# Point mutations in a minibinder against a bacterial DUF1284 domain-containing protein

Target sequence: MSGIPKLRGHHLICLHFFNGKGYNREFVENLKNTLKKAEGCGAEVSIGADDVCRKCPYLKAGKCLSDEHSNDEIMEMDKFALGLLKKTPGAKTKWHGIKEIIPEIFNFWLERYCKKCLWENACREDSLYRKLKYGKDTV

Starting binder sequence (69 residues): SSELARELMRLAERIAKRNGLSEHDVMYVVLYFAGFGFDPRDAARVFRAMSPEDQRELEELVRRYKRSQ

In silico complex, binder last:
């Protein structure tokens, strides 16, 4: 059985906004199971295709090739996420520890990636996402 | 500060366009100066490739952002 789930950079951020939507049932079930493990046991920061990607319909030859993004673009997104989180590949982290960082970094992430994201409509249904995008006033 | 973070990212887009630089590279410079975990050597190289006017504008907005923290 696998131990602590391995998660790439953008999954460490975006999965805090997961609310049951995804490419298909198999992907969604794998993601739910992976997330439960992360919440209970923490996560290991990884590079490239991770435990969530394992059931992604766009995973080809170890690379994630979505309609909107090449593998290189997704790798850069991961690097950006890790820089914001101040995490390095191989590090182990608690899920809640990442959640506490998210409010500080959210508006950089939103401006860079969420505005163009295929899944943004799904994230808008999540209460944390709505509070960070619409409910906080830092002016 | 949420407005300033978005302003920084939009400034990075404009600076990249004006200087023929990658948006990605300039955004890394922004985040490095804002105190996030990015490589200082890459940030210094890209920053020096900007016009003096863009350098000043970036530094000023970063200062405003950091004060809002």
């Amino acid at each position: 059985m696998s131990g602590i789930p391995k998660l790439r950079g953008h999954h460490l951020i975006c999965l805090h906004f997961f609310n049951g939507k995804g490419y298909n049932r198999e992907f969604v079930e794998n993601l739910k199971n992976t997330l439960k493990k992360a919440e209970g046991c923490g996560a290991e920061v990884s590079i490239g295709a991770d435990d969530v990607c394992r059931k992604c319909p766009y995973l080809k030859a170890g690379k994630c090739l979505s309609d909107e993004h090449s593998n290189d673009e997704i790798m850069e997104m991961d690097k950006f996420a890790l820089g914001l989180l101040k995490k390095t590949p191989g590090a182990k982290t608690k899920w809640h520890g990442i959640k506490e960082i998210i409010p500080e970094i959210f508006n950089f992430w939103l401006e860079r990636y969420c505005k163009k994201c295929l899944w943004e409509n799904a994230c808008r249904e999540d209460s944390l996402y709505r509070k960070l995008k619409y409910g906080k006033d830092t002016v | 500060s949420s407005e300033l973070a978005r302003e920084l990212m939009r400034l990075a887009e404009r600076i990249a366009k004006r200087n023929g630089l990658s948006e990605h590279d300039v955004m890394y410079v922004v985040l490095y100066f804002a105190g996030f975990g990015f490589d200082p050597r890459d940030a210094a190289r890209v920053f020096r490739a900007m016009s003096p006017e863009d350098q000043r504008e970036l530094e000023e907005l970063v200062r405003r952002y950091k004060r809002s923290q």

The site spans two largely helical stretches of the target, Glu76 to Lys87 and Glu104 to Lys116. Target Phe80, Leu84, Ile105 and Phe108 form a hydrophobic patch, bordered by polar residues including Glu76, Lys86, Glu104, Asn107, Glu111 and Arg112. In the starting design, binder helix 1 lies along target Asn107, Phe108 and Glu111, helix 2 crosses target Phe80, and the following loop reaches target Gly83, Leu84 and Lys86.

All structures and outcomes are computed, with effects on binding inferred from predicted complexes rather than measured. Each candidate adds one binder mutation to the baseline, the best design so far, which is initially the starting sequence.

1. With asparagine in place of Phe36, in the loop after helix 2, the modelled interface deteriorates sharply. The phenylalanine rests against target Leu84, Ile105 and Phe108, whereas the mutant cannot be placed reliably on the target. A short, polar amide is probably a poor cover for this hydrophobic surface.

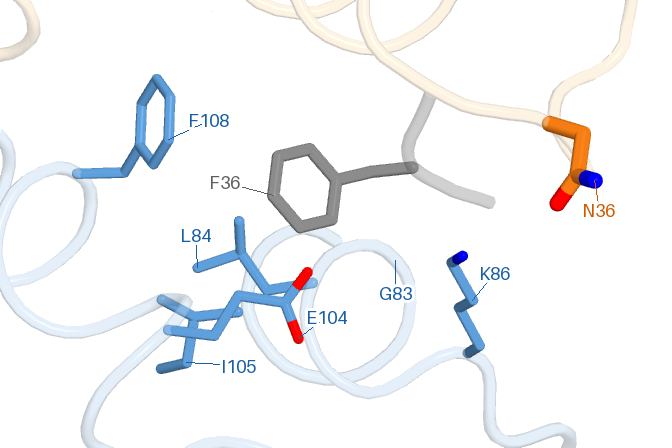
Asparagine (orange) in place of Phe36 (gray), overlaid on the baseline pose, with target Gly83, Leu84, Lys86, Glu104, Ile105 and Phe108 in blue. Dashes in these pictures mark polar contacts in a single prediction; only those that persist from model to model count as bonds in the text.

2. Tryptophan in place of Phe36 also makes the modelled interface deteriorate severely. No dependable arrangement of the complex emerges to replace the packing against target Leu84, Ile105 and Phe108. Aromatic character alone thus seems insufficient, and the fused rings may be too large for the space. Phe36 stays.

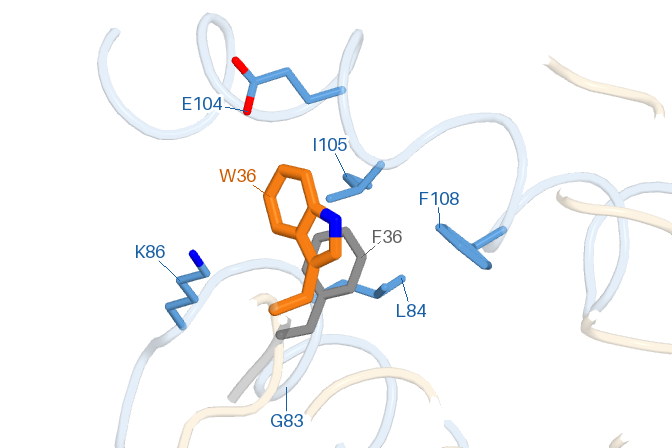
Tryptophan in place of Phe36, with target Leu84, Ile105 and Phe108.

3. Threonine in place of Gly37, in the same loop, leaves the modelled interface essentially unchanged. Glycine forms a backbone-to-backbone hydrogen bond with target Gly83, which threonine only grazes. Binder Met9, Leu31 and Phe38 also give up some packing, so these contacts and the bond appear dispensable here. The mutation is not kept.

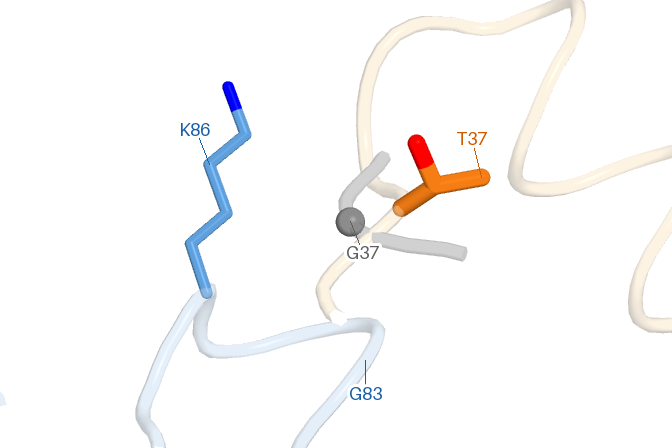
Threonine in place of Gly37, with target Gly83 and Lys86.

4. The modelled interface improves with methionine in place of Tyr28, on helix 2. Tyrosine hydrogen-bonds to target Glu76 and lies against Lys79 and Phe80, while methionine makes no consistent target contact in this candidate. The contacts do not explain the gain, although a flexible chain may be easier to accommodate than a rigid ring. Met28 enters the baseline.

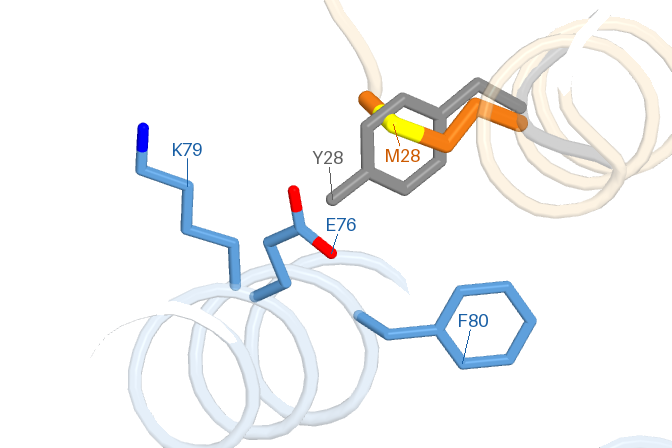
Methionine in place of Tyr28, with target Glu76, Lys79 and Phe80.

5. With histidine in place of Phe36, the modelled interface holds about level. The imidazole keeps contact with target Ile105 and Phe108 but not Leu84. Among other shifts, binder Arg6 gains a salt bridge to target Glu111 and loses a hydrogen bond to target Asn107. A single flat ring, even a polar one, seems an adequate substitute. The baseline keeps phenylalanine.

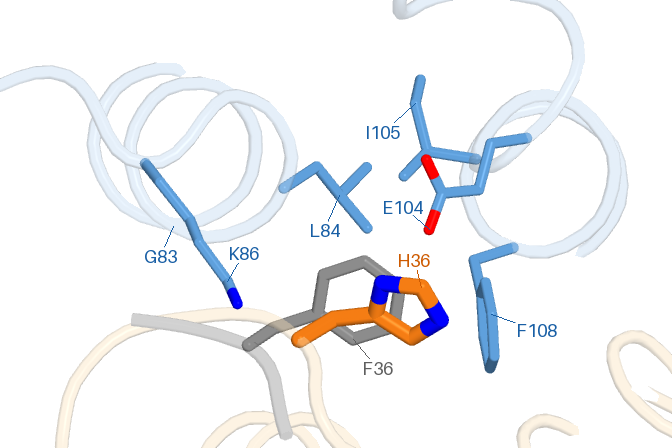
Histidine in place of Phe36, with target Leu84, Ile105 and Phe108.

6. Methionine in place of Ala5, on helix 1, causes the modelled interface to deteriorate. Both residues touch target Asn107 and Phe108, but nearby binder residues lose interactions with the target: Arg6 its hydrogen bond to Asn107, Leu8 its packing against Phe108, and Arg10 its salt bridge to Glu111. The longer chain may wedge the helix away, and Ala5 is retained.

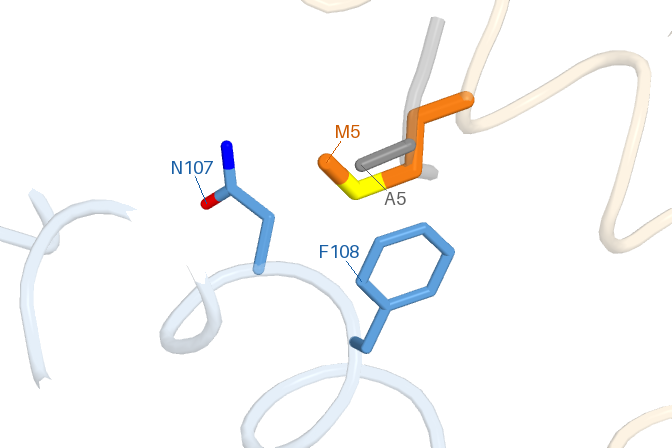
Methionine in place of Ala5, with target Asn107 and Phe108.

7. The modelled interface deteriorates greatly with methionine in place of Glu23, on helix 2. Glutamate only brushes target Arg112, and methionine finds no regular partner. Binder Met27 also loses contact with that arginine, and the Arg6 hydrogen bond and Arg10 salt bridge disappear again. A negative charge near target Arg112 may matter more than the faint contact suggests. Glu23 stays.

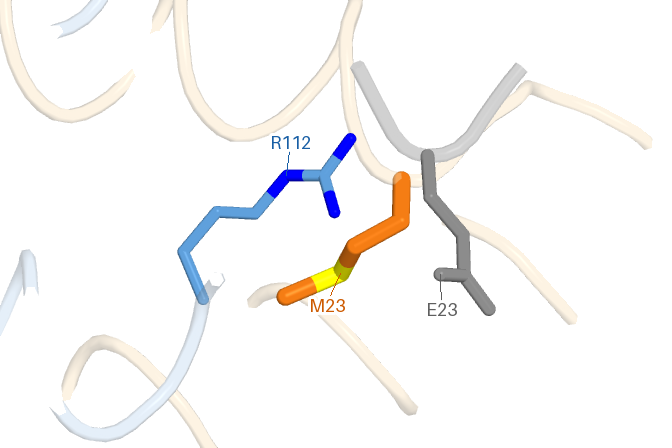
Methionine in place of Glu23, with target Arg112.

8. With tyrosine in place of Phe36, the modelled interface improves. The ring preserves the packing against target Leu84, Ile105 and Phe108, and the residue now also reaches Lys86 and hydrogen-bonds to Glu104. Helix 1 trades some contacts, with binder Ser2 gaining a backbone hydrogen bond to target Asn107 and binder Arg6 a salt bridge to target Glu111. The hydroxyl plausibly adds a polar anchor at the rim without uncovering the hydrophobic patch. Tyr36 joins Met28 in the baseline.

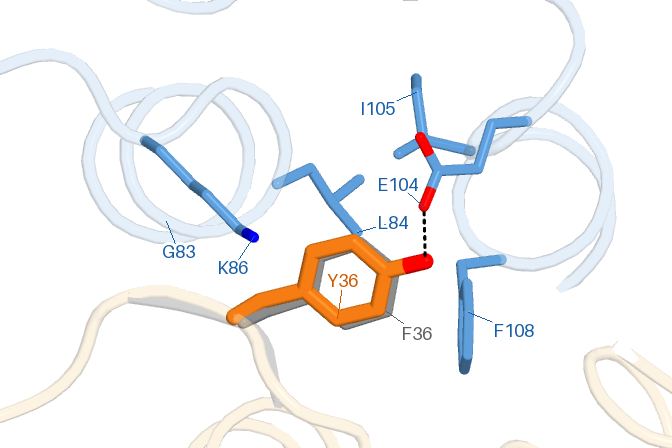
Tyrosine in place of Phe36, with target Leu84, Lys86, Glu104, Ile105 and Phe108.

9. Asparagine in place of Arg10, on helix 1, makes the modelled interface deteriorate. Arginine lies against target Glu111 and forms a salt bridge with it, whereas asparagine has no persistent contact, presumably lacking both the reach and the charge. Binder Arg6 also loses its packing against target Asn107 and Leu110. The baseline retains Arg10.

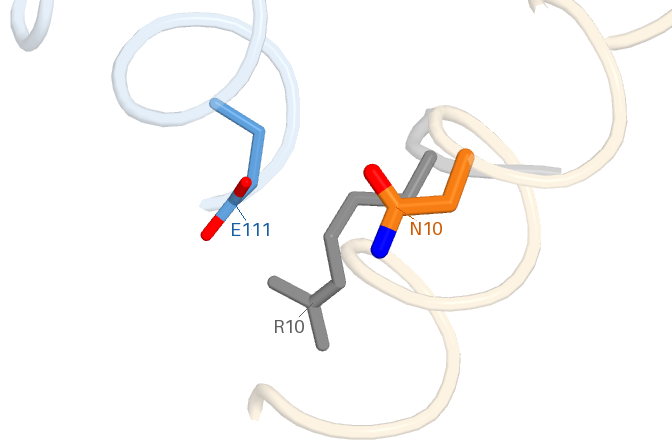
Asparagine in place of Arg10, with target Glu111.

10. With tyrosine in place of Gly35, in the loop, the modelled interface deteriorates severely. The glycine backbone hydrogen-bonds to target Lys86, while the mutant has no well-defined position on the target. The loop may need glycine's conformational freedom or simply lack room for a ring. The mutation is dropped.

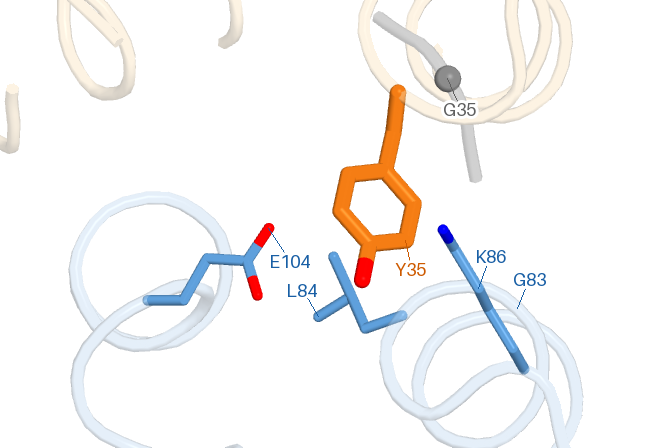
Tyrosine in place of Gly35, overlaid on the baseline pose, with target Gly83, Leu84, Lys86 and Glu104.

11. Leucine in place of Tyr36 brings a large deterioration of the modelled interface. Of tyrosine's target partners, leucine keeps only Phe108, giving up Leu84, Lys86, Ile105 and the hydrogen bond to Glu104. Binder Ser2, Arg6 and Gly37 also lose polar interactions. Although hydrophobic, the branched chain apparently cannot span the patch as a ring does, and Tyr36 remains.

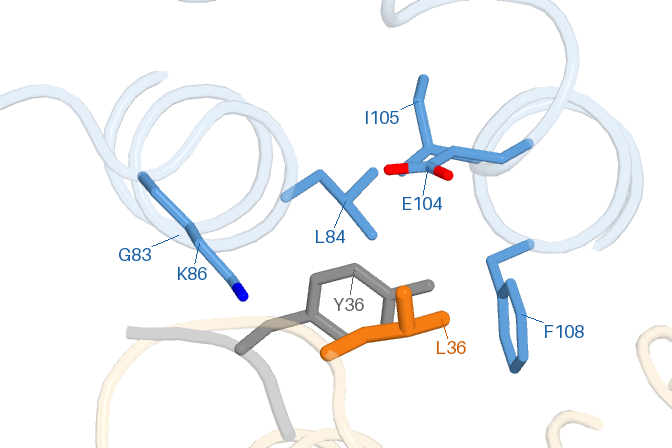
Leucine in place of Tyr36, with target Leu84, Lys86, Glu104, Ile105 and Phe108.

12. The modelled interface deteriorates sharply with lysine in place of Leu31, on helix 2. Leucine sits among target Phe80, Leu84 and Phe108, and the lysine variant yields no trustworthy complex. The likely cause is the cost of burying a charge among nonpolar side chains. Leu31 is kept.

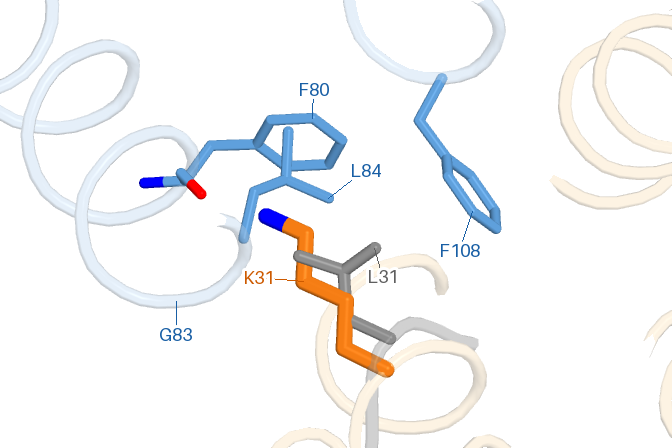
Lysine in place of Leu31, overlaid on the baseline pose, with target Phe80, Gly83, Leu84 and Phe108.

13. With asparagine in place of Tyr36, the modelled interface deteriorates greatly. Tyrosine covers the hydrophobic patch and bonds to target Glu104, whereas asparagine leaves the binder's placement uncertain, as in candidate 1. The capacity to form hydrogen bonds seems of little use without the ring's reach and surface. The baseline is unchanged.

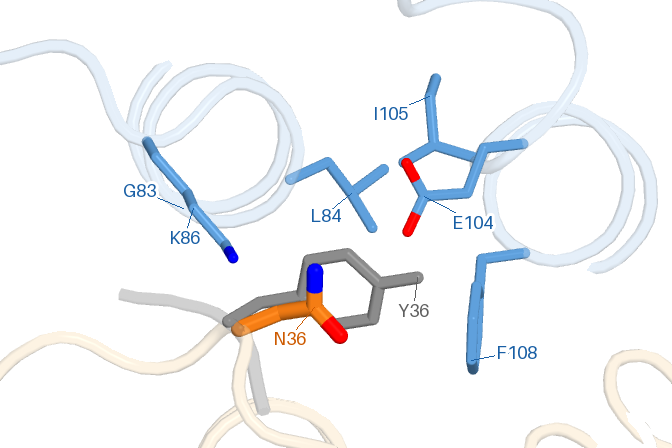
Asparagine in place of Tyr36, overlaid on the baseline pose, with target Leu84, Glu104, Ile105 and Phe108.

14. Serine in place of Met27, on helix 2, improves the modelled interface. Methionine lies against target Phe80 and Arg112. Serine still touches the phenylalanine and hydrogen-bonds to the arginine, which binder Glu23 now packs against as well. A small hydroxyl-bearing residue probably suits the charged guanidinium group better and may leave room for the glutamate to approach. Ser27 is carried forward.

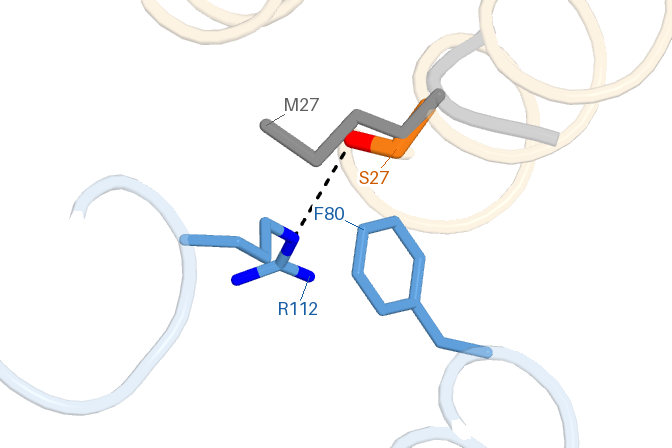
Serine in place of Met27, with target Phe80 and Arg112.

15. Valine in place of Ala34, at the end of helix 2, makes little difference to the modelled interface. A marginal contact with target Phe108 becomes fuller packing, while binder Ser2 loses its backbone hydrogen bond to target Asn107. The changes may offset each other, and Ala34 stays.

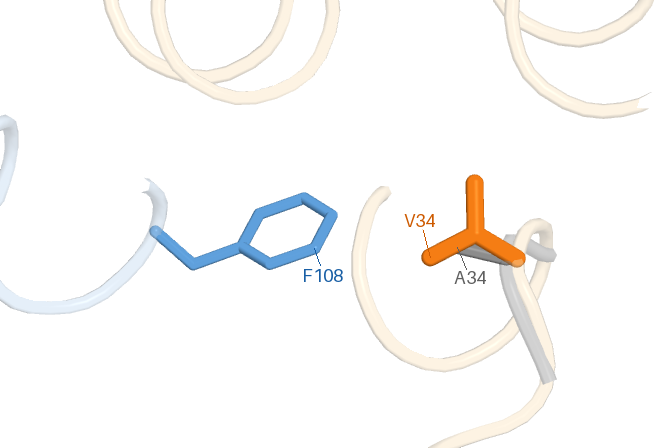
Valine in place of Ala34, with target Phe108.

16. The modelled interface is about the same with leucine in place of Phe38, in the loop. In the baseline, phenylalanine only skims target Leu82, Gly83 and Lys87, and leucine settles against target Thr88 instead. The position appears peripheral enough to accept either hydrophobic residue. The mutation is not adopted.

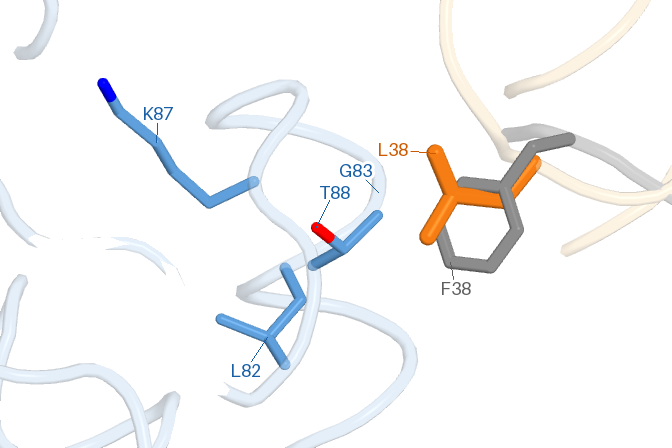
Leucine in place of Phe38, with target Leu82, Gly83, Lys87 and Thr88.

The best design overall is candidate 14, which carries serine in place of Met27, methionine in place of Tyr28 and tyrosine in place of Phe36. Its modelled interface is greatly improved over the start and is predicted with confidence. In this complex, binder Glu23 forms a salt bridge with target Arg112, and binder Met28 rests against target Lys79 and Phe80.

Final binder sequence: SSELARELMRLAERIAKRNGLSEHDVSMVVLYFAGYGFDPRDAARVFRAMSPEDQRELEELVRRYKRSQ

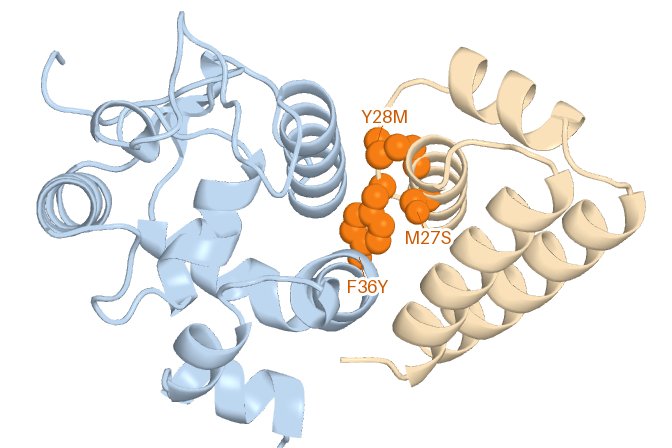
The final complex, with the target in pale blue, the binder in pale orange and the side chains of binder Ser27, Met28 and Tyr36 as orange spheres.

The predictions favor a binder that covers the target's hydrophobic patch of Phe80, Leu84, Ile105 and Phe108. Binder positions 31 and 36 appear central, supported by packing from Ala5, Leu8, Met9 and Tyr65. Nonpolar leucine suits position 31. Position 36 favors a single aromatic ring: tyrosine, which also hydrogen-bonds to target Glu104, does best, with phenylalanine and histidine roughly equal behind it. Around the patch, the predictions favor complementary polar groups, with binder Arg10 facing target Glu111, and an acidic Glu23 and small, polar Ser27 facing target Arg112. Methionine is preferred to tyrosine at binder position 28.

On the same computed evidence, the binder should avoid a buried charge at position 31, added bulk at Ala5 or Gly35, removal of the charge at position 10 or 23, and asparagine, leucine or tryptophan at position 36. The mutations tried at binder positions 34, 37 and 38 are tolerated but bring no predicted gain.